# Reshaping a nanobody against an EthD family reductase

Our story began with a glutamine, a polar residue on a helix among largely hydrophobic neighbours. It belonged to the target, an EthD family reductase from a Chloroflexota bacterium, and our nanobody lay across that helix and a nearby strand.

The target sequence was: MVKLTVLYDQPADPAAFEKYYLETHIPEHGQQIPNVIKLEANKAVGDNPPFYRSADLYFENMASFQAALAHPIGQAAVADLDNFAKDRYKILITEMQPIKSLATVKA

The starting nanobody was: QLQLVESGGGLVQAGGSLRLSCTASGSYLVIGWFRQGPGKEREFVAVIVGVDDSTYYVDSVKGRFTISRDNAKNTLYLQMNSLKSEDTAVYYCAARALYNYRLRRYWGKGTRVTVSS

A model of the two together, with the target as the first chain:
């Protein structure tokens, strides 16, 4: 499984960021990307976090991710980052190491 | 920094064939061909996915153009058959690669293809 992570720096205008991100970027781009198994839109917790938000997009494998990146919809989604987070994000691409589940919280 | 160098453009008669090459200086996630005809915007032609060589084409070139690569030479090819005057354009090699935490797009300088009727 391959994961694309976008780490968003503190925006200059958080209200404008939130409006565009939730009302435009996600519904018109993020949710339309082919081959995405799961999309997470995260908000950092705590005082003065090192990043404002993160997004995680999960793909079955590297080929599925690369096909999504090659697709016009995927290209447009990457380009759209500059419409609300220009120069204020970082992208990570990771391959997931399967780890056996070790414990659960008992009620 | 990824560098892309195209070659193989030229003048060819309609119905003829031409093979374009693009040599990459490093690794990429996806690589492909775009073209820009006279007075038109740059348009997608074909792409190959780096890990499994899956290919995608614009409809107007399907069955006529074939994208391939030689990984040992880090070289991308576009075999163009049954050329039409509408295929006249500057052809650009383009790639997406992760550099400095960005999915950057890299372009070659382009190679001119002219199809005479």
């Amino acid at each position: 499984m391959v994961k694309l992570t976008v780490l968003y720096d503190q925006p200059a205008d958080p209200a404008a960021f939130e409006k565009y991100y939730l009302e435009t970027h996600i519904p018109e781009h993020g949710q339309q990307i082919p081959n995405v198994i799961k999309l997470e839109a995260n908000k950092a917790v705590g005082d003065n976090p090192p990043f404002y938000r993160s997004a995680d997009l999960y793909f079955e494998n590297m080929a599925s991710f690369q096909a999504a990146l090659a697709h016009p919809i995927g290209q447009a989604a990457v380009a759209d980052l500059d419409n609300f987070a220009k120069d204020r994000y970082k992208i990570l691409i990771t391959e997931m190491q399967p780890i056996k589940s070790l414990a659960t919280v008992k009620a | 920094q990824l560098q892309l160098v195209e070659s193989g453009g030229g003048l060819v008669q309609a119905g003829g064939s031409l093979r374009l090459s693009c040599t990459a200086s490093g690794s990429y996630l996806v690589i492909g061909w775009f073209r820009q005809g006279p007075g038109k915007e740059r348009e997608f032609v074909a792409v190959i996915v780096g890990v499994d060589d899956s290919t995608y084409y614009v409809d107007s070139v399907k069955g006529r153009f074939t994208i391939s690569r030689d990984n040992a030479k880090n070289t991308l090819y576009l075999q163009m058959n049954s050329l039409k005057s509408e295929d006249t354009a500057v052809y650009y090699c383009a790639a997406r690669a992760l550099y400095n935490y960005r999915l950057r797009r890299y372009w070659g300088k382009g190679t001119r293809v002219t199809v005479s009727s």

That glutamine was Gln66, with each chain numbered sequentially rather than by an antibody scheme. Every structure and every effect on binding was a computed judgment, not a measurement. Each mutant was built on and compared with the best design so far, the incumbent, and its mutations were carried forward only if it did better.

## 1. p.Leu98Trp and p.Leu103Met

The first mutant replaced two binder leucines. Leu98 had rested on target Ile91 and Ile93, and Leu103 on Leu69, Val78 and Ile91.

Predicted affinity fell sharply. The nanobody could no longer be placed reliably. Perhaps this hydrophobic patch needed leucine's shape, though either mutation could have been responsible.

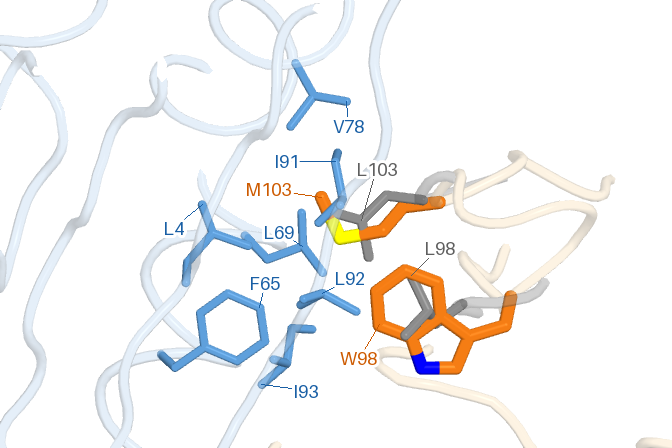
Binder p.Leu98Trp and p.Leu103Met, with old side chains gray, new ones orange, and target residues including Leu69, Val78, Ile91 and Ile93 blue. These views use one predicted model apiece and draw its polar contacts as dashes; the description keeps to bonds found in a majority of the models.

## 2. p.Leu29Tyr

Binder Leu29 had touched target Phe65 and Leu69, with a backbone hydrogen bond to Gln66.

Tyrosine was predicted to be neutral and was not kept. It reached target Met62, Phe65 and Ile93 but gave up Leu69 and the hydrogen bond, while binder Val51 lost its packing against Gln66. Gains and losses plausibly cancelled.

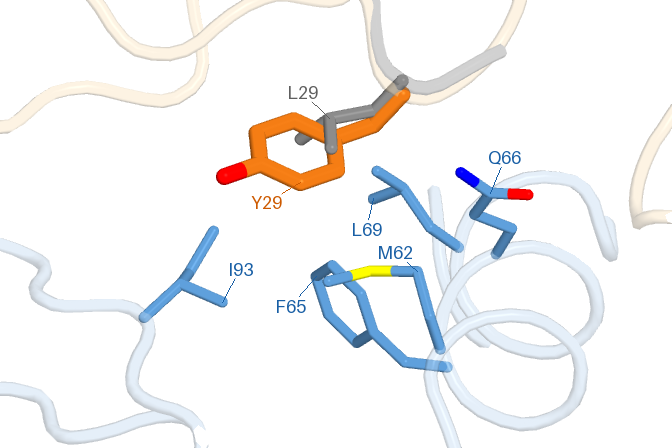
Binder p.Leu29Tyr with target Met62, Phe65, Gln66, Leu69 and Ile93.

## 3. p.Leu103His

Here binder Leu103, which had nestled against target Leu69, Val78 and Ile91, changed alone.

Histidine was computed to be strongly unfavorable. No dependable binding arrangement emerged, probably because a polar ring suited those three aliphatic side chains poorly.

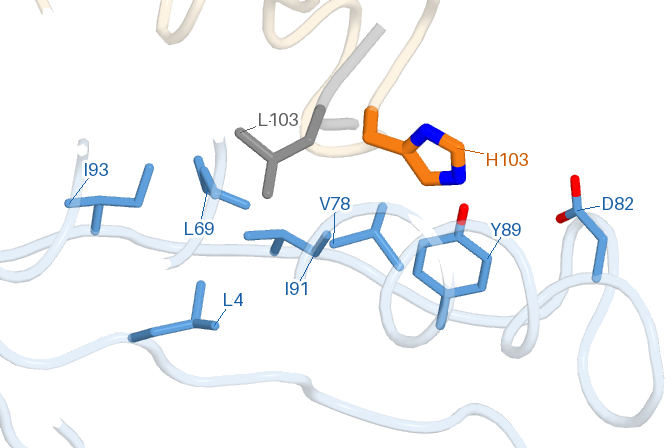
Binder p.Leu103His near target Leu69, Val78 and Ile91.

## 4. p.Val49Leu

Next, binder Val49, which had touched only target Gln66, grew by one carbon.

Predicted affinity rose, and this mutant became the incumbent. Leucine kept Gln66 and also reached Ala67. That longer reach apparently outweighed the loss of packing between binder Val30 and target Ala70, and between binder Asp52 and target Ala63.

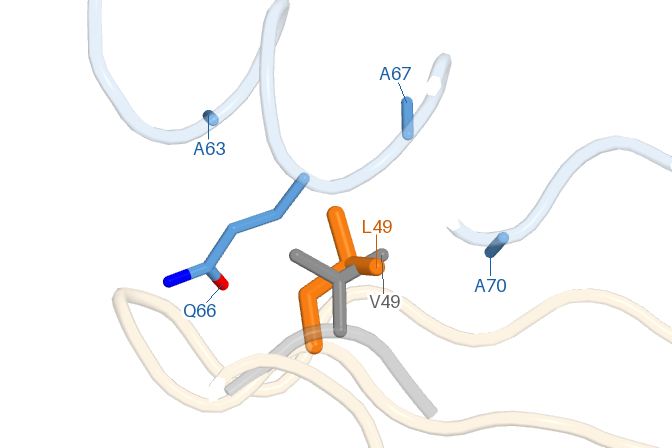
Binder p.Val49Leu beside target Ala63, Gln66, Ala67 and Ala70.

## 5. p.Tyr101Trp and p.Arg102Val

Binder Tyr101 had lain against target Lys90 and Leu92, hydrogen-bonding backbone to backbone with Ile91. In the new incumbent, Arg102 had formed a salt bridge with target Asp87, leaned on Tyr89 and hydrogen-bonded to its backbone.

The pair was predicted to be deleterious. Tryptophan preserved tyrosine's contacts, whereas valine kept only the packing against Tyr89. Suspicion fell on valine, although the larger ring could also have contributed.

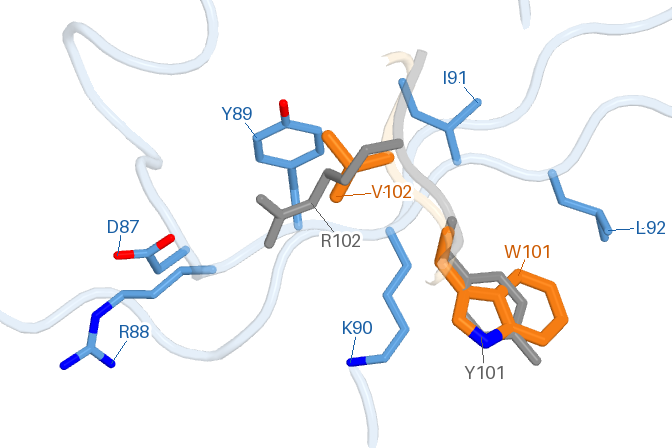
Binder p.Tyr101Trp and p.Arg102Val along target Asp87 through Leu92.

## 6. p.Leu49Thr and p.Arg102Tyr

Binder Leu49 had covered target Gln66 and Ala67, while Arg102 had engaged Asp87 and Tyr89.

Predicted affinity was lower. Threonine missed Ala67, and tyrosine merely grazed target Lys90 and Ile91. Either loss might have mattered, and new packing by binder Val30 and Arg96 evidently did not compensate.

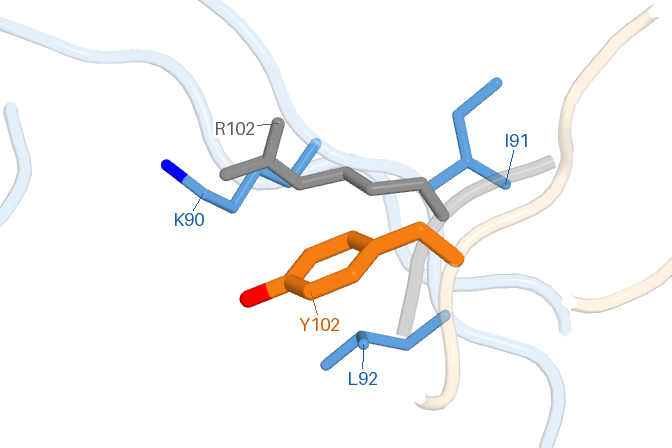
Binder p.Arg102Tyr near target Lys90, Ile91 and Leu92, with the old binder overlaid on the new pose.

## 7. p.Tyr101Arg

This mutation put a positive charge where the binder's aromatic ring had met target Lys90 and Leu92.

Predicted affinity fell. The backbone bond to Ile91 and the packing against Lys90 survived, but the Leu92 contact disappeared. Arginine's charge also sat close to that of Lys90, so repulsion was a likely contributor.

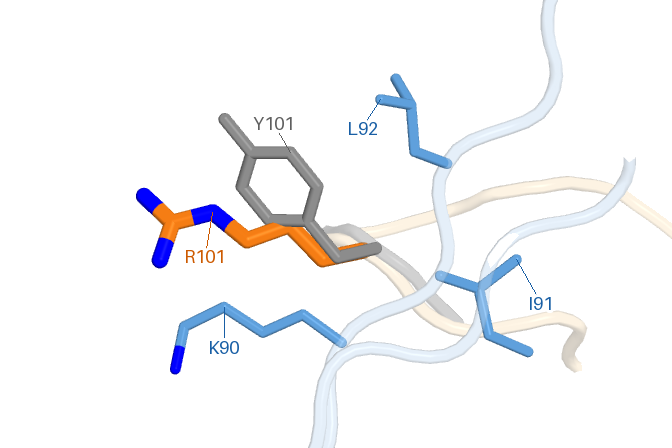
Binder p.Tyr101Arg with target Lys90, Ile91 and Leu92.

## 8. p.Asp52Met

Binder Asp52 had only brushed target Ala63 in the incumbent.

Methionine was computed to be unfavorable. It found no lasting partner, binder Val47 lost target Ala70, and Val51 lost Met62 and Ala63, although Val30 gained Leu69. The aspartate may have helped position its loop while contributing little contact itself.

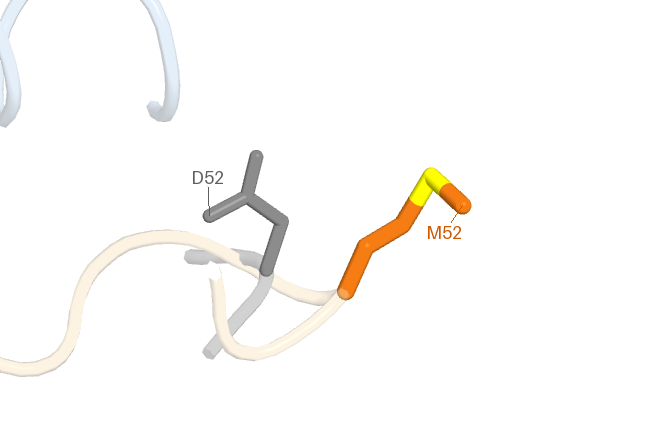
Binder p.Asp52Met, with the old binder overlaid on the new pose and no target residue near enough to draw.

## 9. p.Arg105Ser

Binder Arg105 had extended to make a hydrogen bond with target Gln75.

With serine, predicted affinity was lower. The new residue made no consistent contact with the target, presumably because it was too short to span the gap.

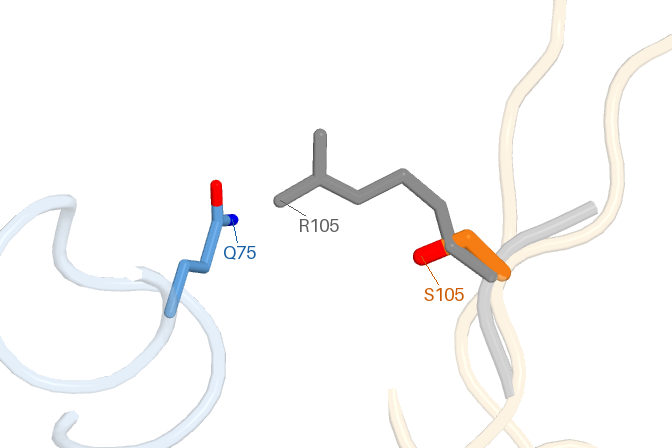
Binder p.Arg105Ser with target Gln75.

## 10. p.Arg96Phe and p.Arg105Asn

Two binder arginines changed together. In the incumbent, Arg96 had rested on target Leu69, and Arg105 had bonded to Gln75.

The combination was predicted to be neutral, so the incumbent stayed. Phenylalanine covered both Leu69 and Gln75, asparagine scarcely reached Gln75, and binder Leu98 lost target Ile93. The ring's added packing may have offset the missing hydrogen bond.

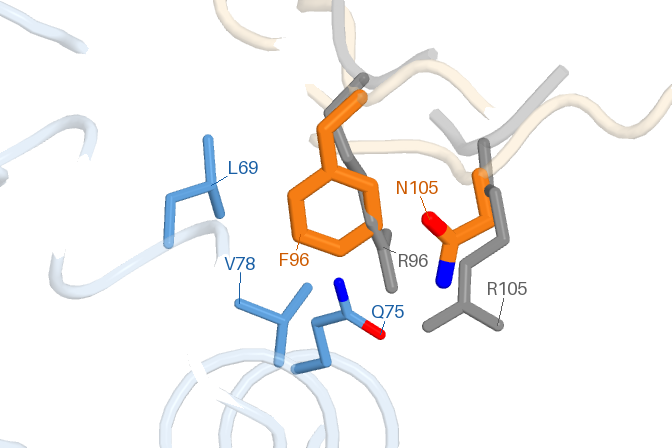
Binder p.Arg96Phe and p.Arg105Asn near target Leu69, Gln75 and Val78.

## 11. p.Arg102Tyr and p.Arg105Tyr

Tyrosines replaced binder Arg102, the partner of target Asp87 and Tyr89, and Arg105, the partner of Gln75.

Predicted affinity fell. Both Tyr89 interactions and a hydrogen bond to Gln75 remained, but the salt bridge was gone. Removing two positive charges might have been the cost, though neither mutation was tested alone.

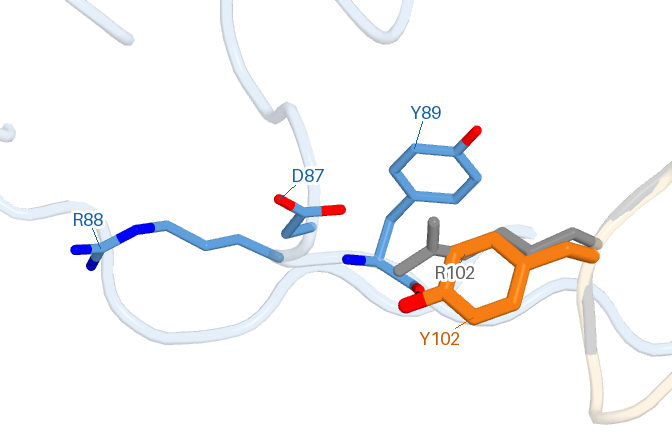
Binder p.Arg102Tyr beside target Asp87, Arg88 and Tyr89.

## 12. p.Leu29Asn and p.Arg96Glu

Binder Leu29 and Arg96 had both touched target Leu69, and Leu29 also had its backbone bond to Gln66.

These mutations were predicted to be deleterious. Asparagine kept that bond and leaned on Gln66, while glutamate packed against and hydrogen-bonded to target Gln75. Neither touched Leu69, suggesting that polar contacts were a poor exchange for covering this hydrophobic residue.

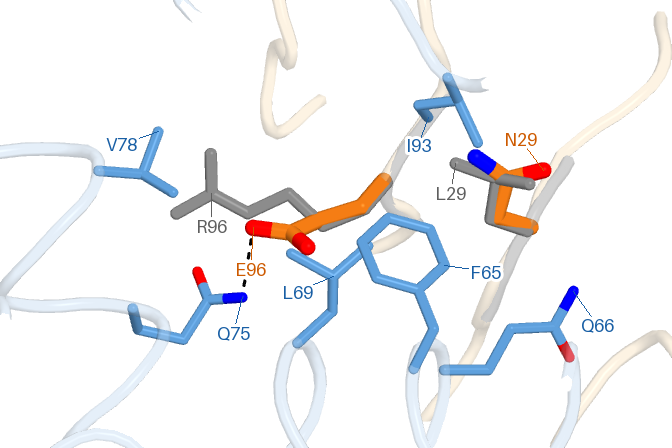
Binder p.Leu29Asn and p.Arg96Glu near target Gln66, Leu69 and Gln75.

## 13. p.Val51Leu and p.Arg102Gln

Binder Val51 had fitted against target Met62, Ala63 and Gln66, with a backbone hydrogen bond to the last. Arg102 had held Asp87 and Tyr89.

The mutant was computed to be unfavorable. Leucine retained only Met62, and glutamine only the packing against Tyr89. Leucine may have been too long for valine's niche, but the lost charge at 102 offered another explanation.

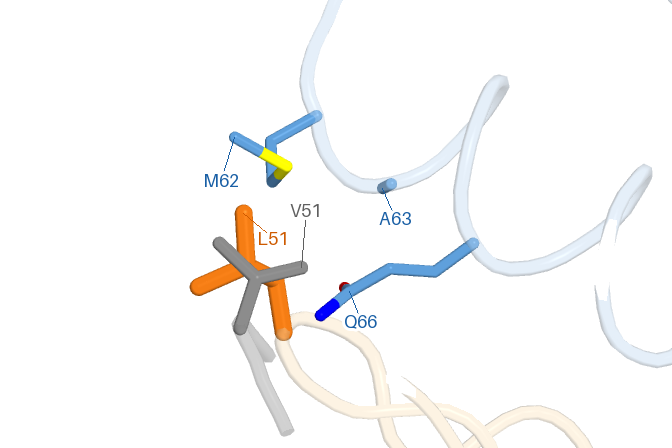
Binder p.Val51Leu with target Met62, Ala63 and Gln66.

## 14. p.Arg96Met and p.Arg102Lys

Once more, binder Arg96 had started against target Leu69, and Arg102 against Asp87 and Tyr89.

Predicted affinity was higher, and both mutations entered the incumbent. Methionine lay on Leu69 and lysine on Tyr89, with no salt bridge, so that bridge was not essential. The contacts did not explain the gain. Possibly methionine suited the hydrophobic Leu69 better while lysine preserved a useful charge.

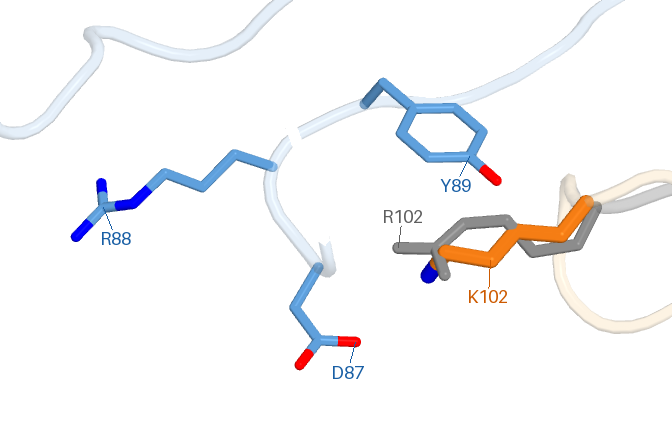
Binder p.Arg102Lys beside target Asp87, Arg88 and Tyr89.

## 15. p.Leu49Phe and p.Tyr101Phe

Binder Leu49 had contacted target Gln66 and Ala67, and Tyr101 the strand from Lys90 to Leu92.

With two phenylalanines, predicted affinity fell. Both kept their predecessors' contacts, but binder Val51 lost target Met62, Ala63 and its bond to Gln66, even as Leu29 and Met96 gained packing. Bulk at 49 may have displaced the loop, or tyrosine's hydroxyl may have mattered.

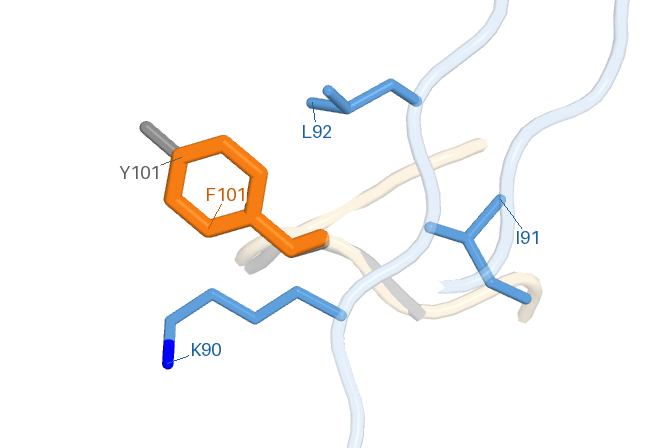
Binder p.Tyr101Phe with target Lys90, Ile91 and Leu92.

## 16. p.Leu29Tyr and p.Gly50Ala

Binder Leu29 had touched target Leu69, and both it and Gly50 had made backbone hydrogen bonds to Gln66.

Predicted affinity rose greatly, and both mutations were kept. Tyrosine spanned target Met62, Phe65, Gln66, Leu69 and Ile93, while alanine preserved glycine's bond. Binder Met96 gained target Gln75, and binder Arg104 formed a salt bridge with Asp82.

The same tyrosine had been neutral in mutant 2. Alanine, less flexible than glycine, may have steadied a pose that suited the ring, or the mutations kept in between may have prepared the way.

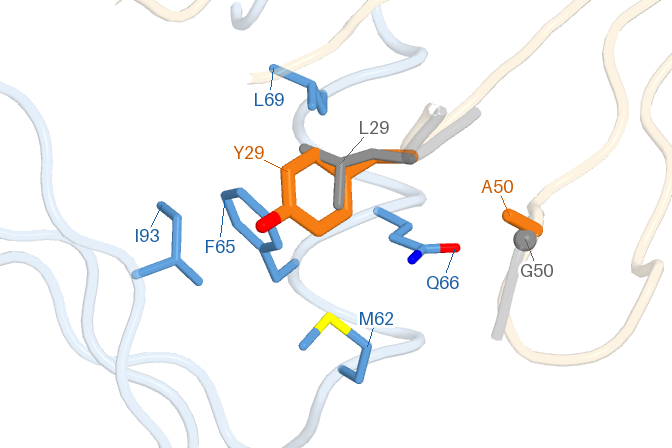
Binder p.Leu29Tyr and p.Gly50Ala with target Met62, Phe65, Gln66, Leu69 and Ile93.

## What the target wanted

Mutant 16 was the best overall, with predicted affinity far higher than at the start. It carried p.Leu29Tyr, p.Val49Leu, p.Gly50Ala, p.Arg96Met and p.Arg102Lys.

Its sequence was: QLQLVESGGGLVQAGGSLRLSCTASGSYYVIGWFRQGPGKEREFVAVILAVDDSTYYVDSVKGRFTISRDNAKNTLYLQMNSLKSEDTAVYYCAAMALYNYKLRRYWGKGTRVTVSS

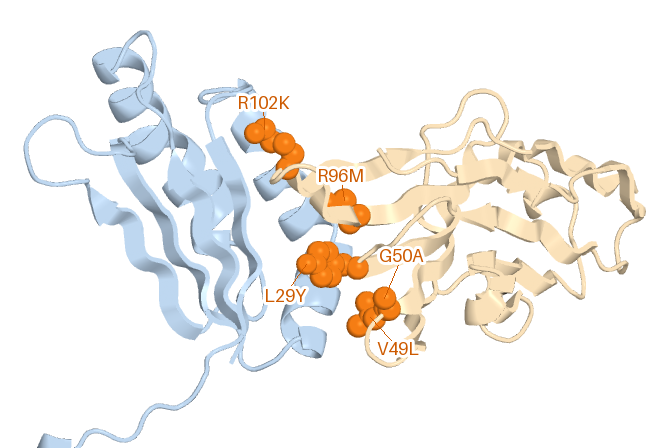
The final complex, with the target pale blue, the binder pale orange, and side chains differing from the start as orange spheres.

So what did the predictions favor? Around target Gln66, they favored hydrophobic packing backed by backbone hydrogen bonds: leucine at binder position 49, valine at 51, and tyrosine at 29 together with alanine at 50. Over target Leu69 and Ile91, they favored leucines at 98 and especially 103, with methionine at 96.

Along the target's strand, they favored binder Tyr101, paired through its backbone with Ile91, and apparently a long, positive side chain at 102. Binder Arg104 and Arg105 supplied polar links to target Asp82 and Gln75.

The predictions argued against histidine at 103, a positive charge at 101 beside target Lys90, shortening 105 without compensation, and replacing Asp52 with methionine. More tentatively, since these came in pairs, they discouraged extra bulk at 51 or 98, an aromatic ring at 49, and polar replacements at 29 and 96 that gave up target Leu69.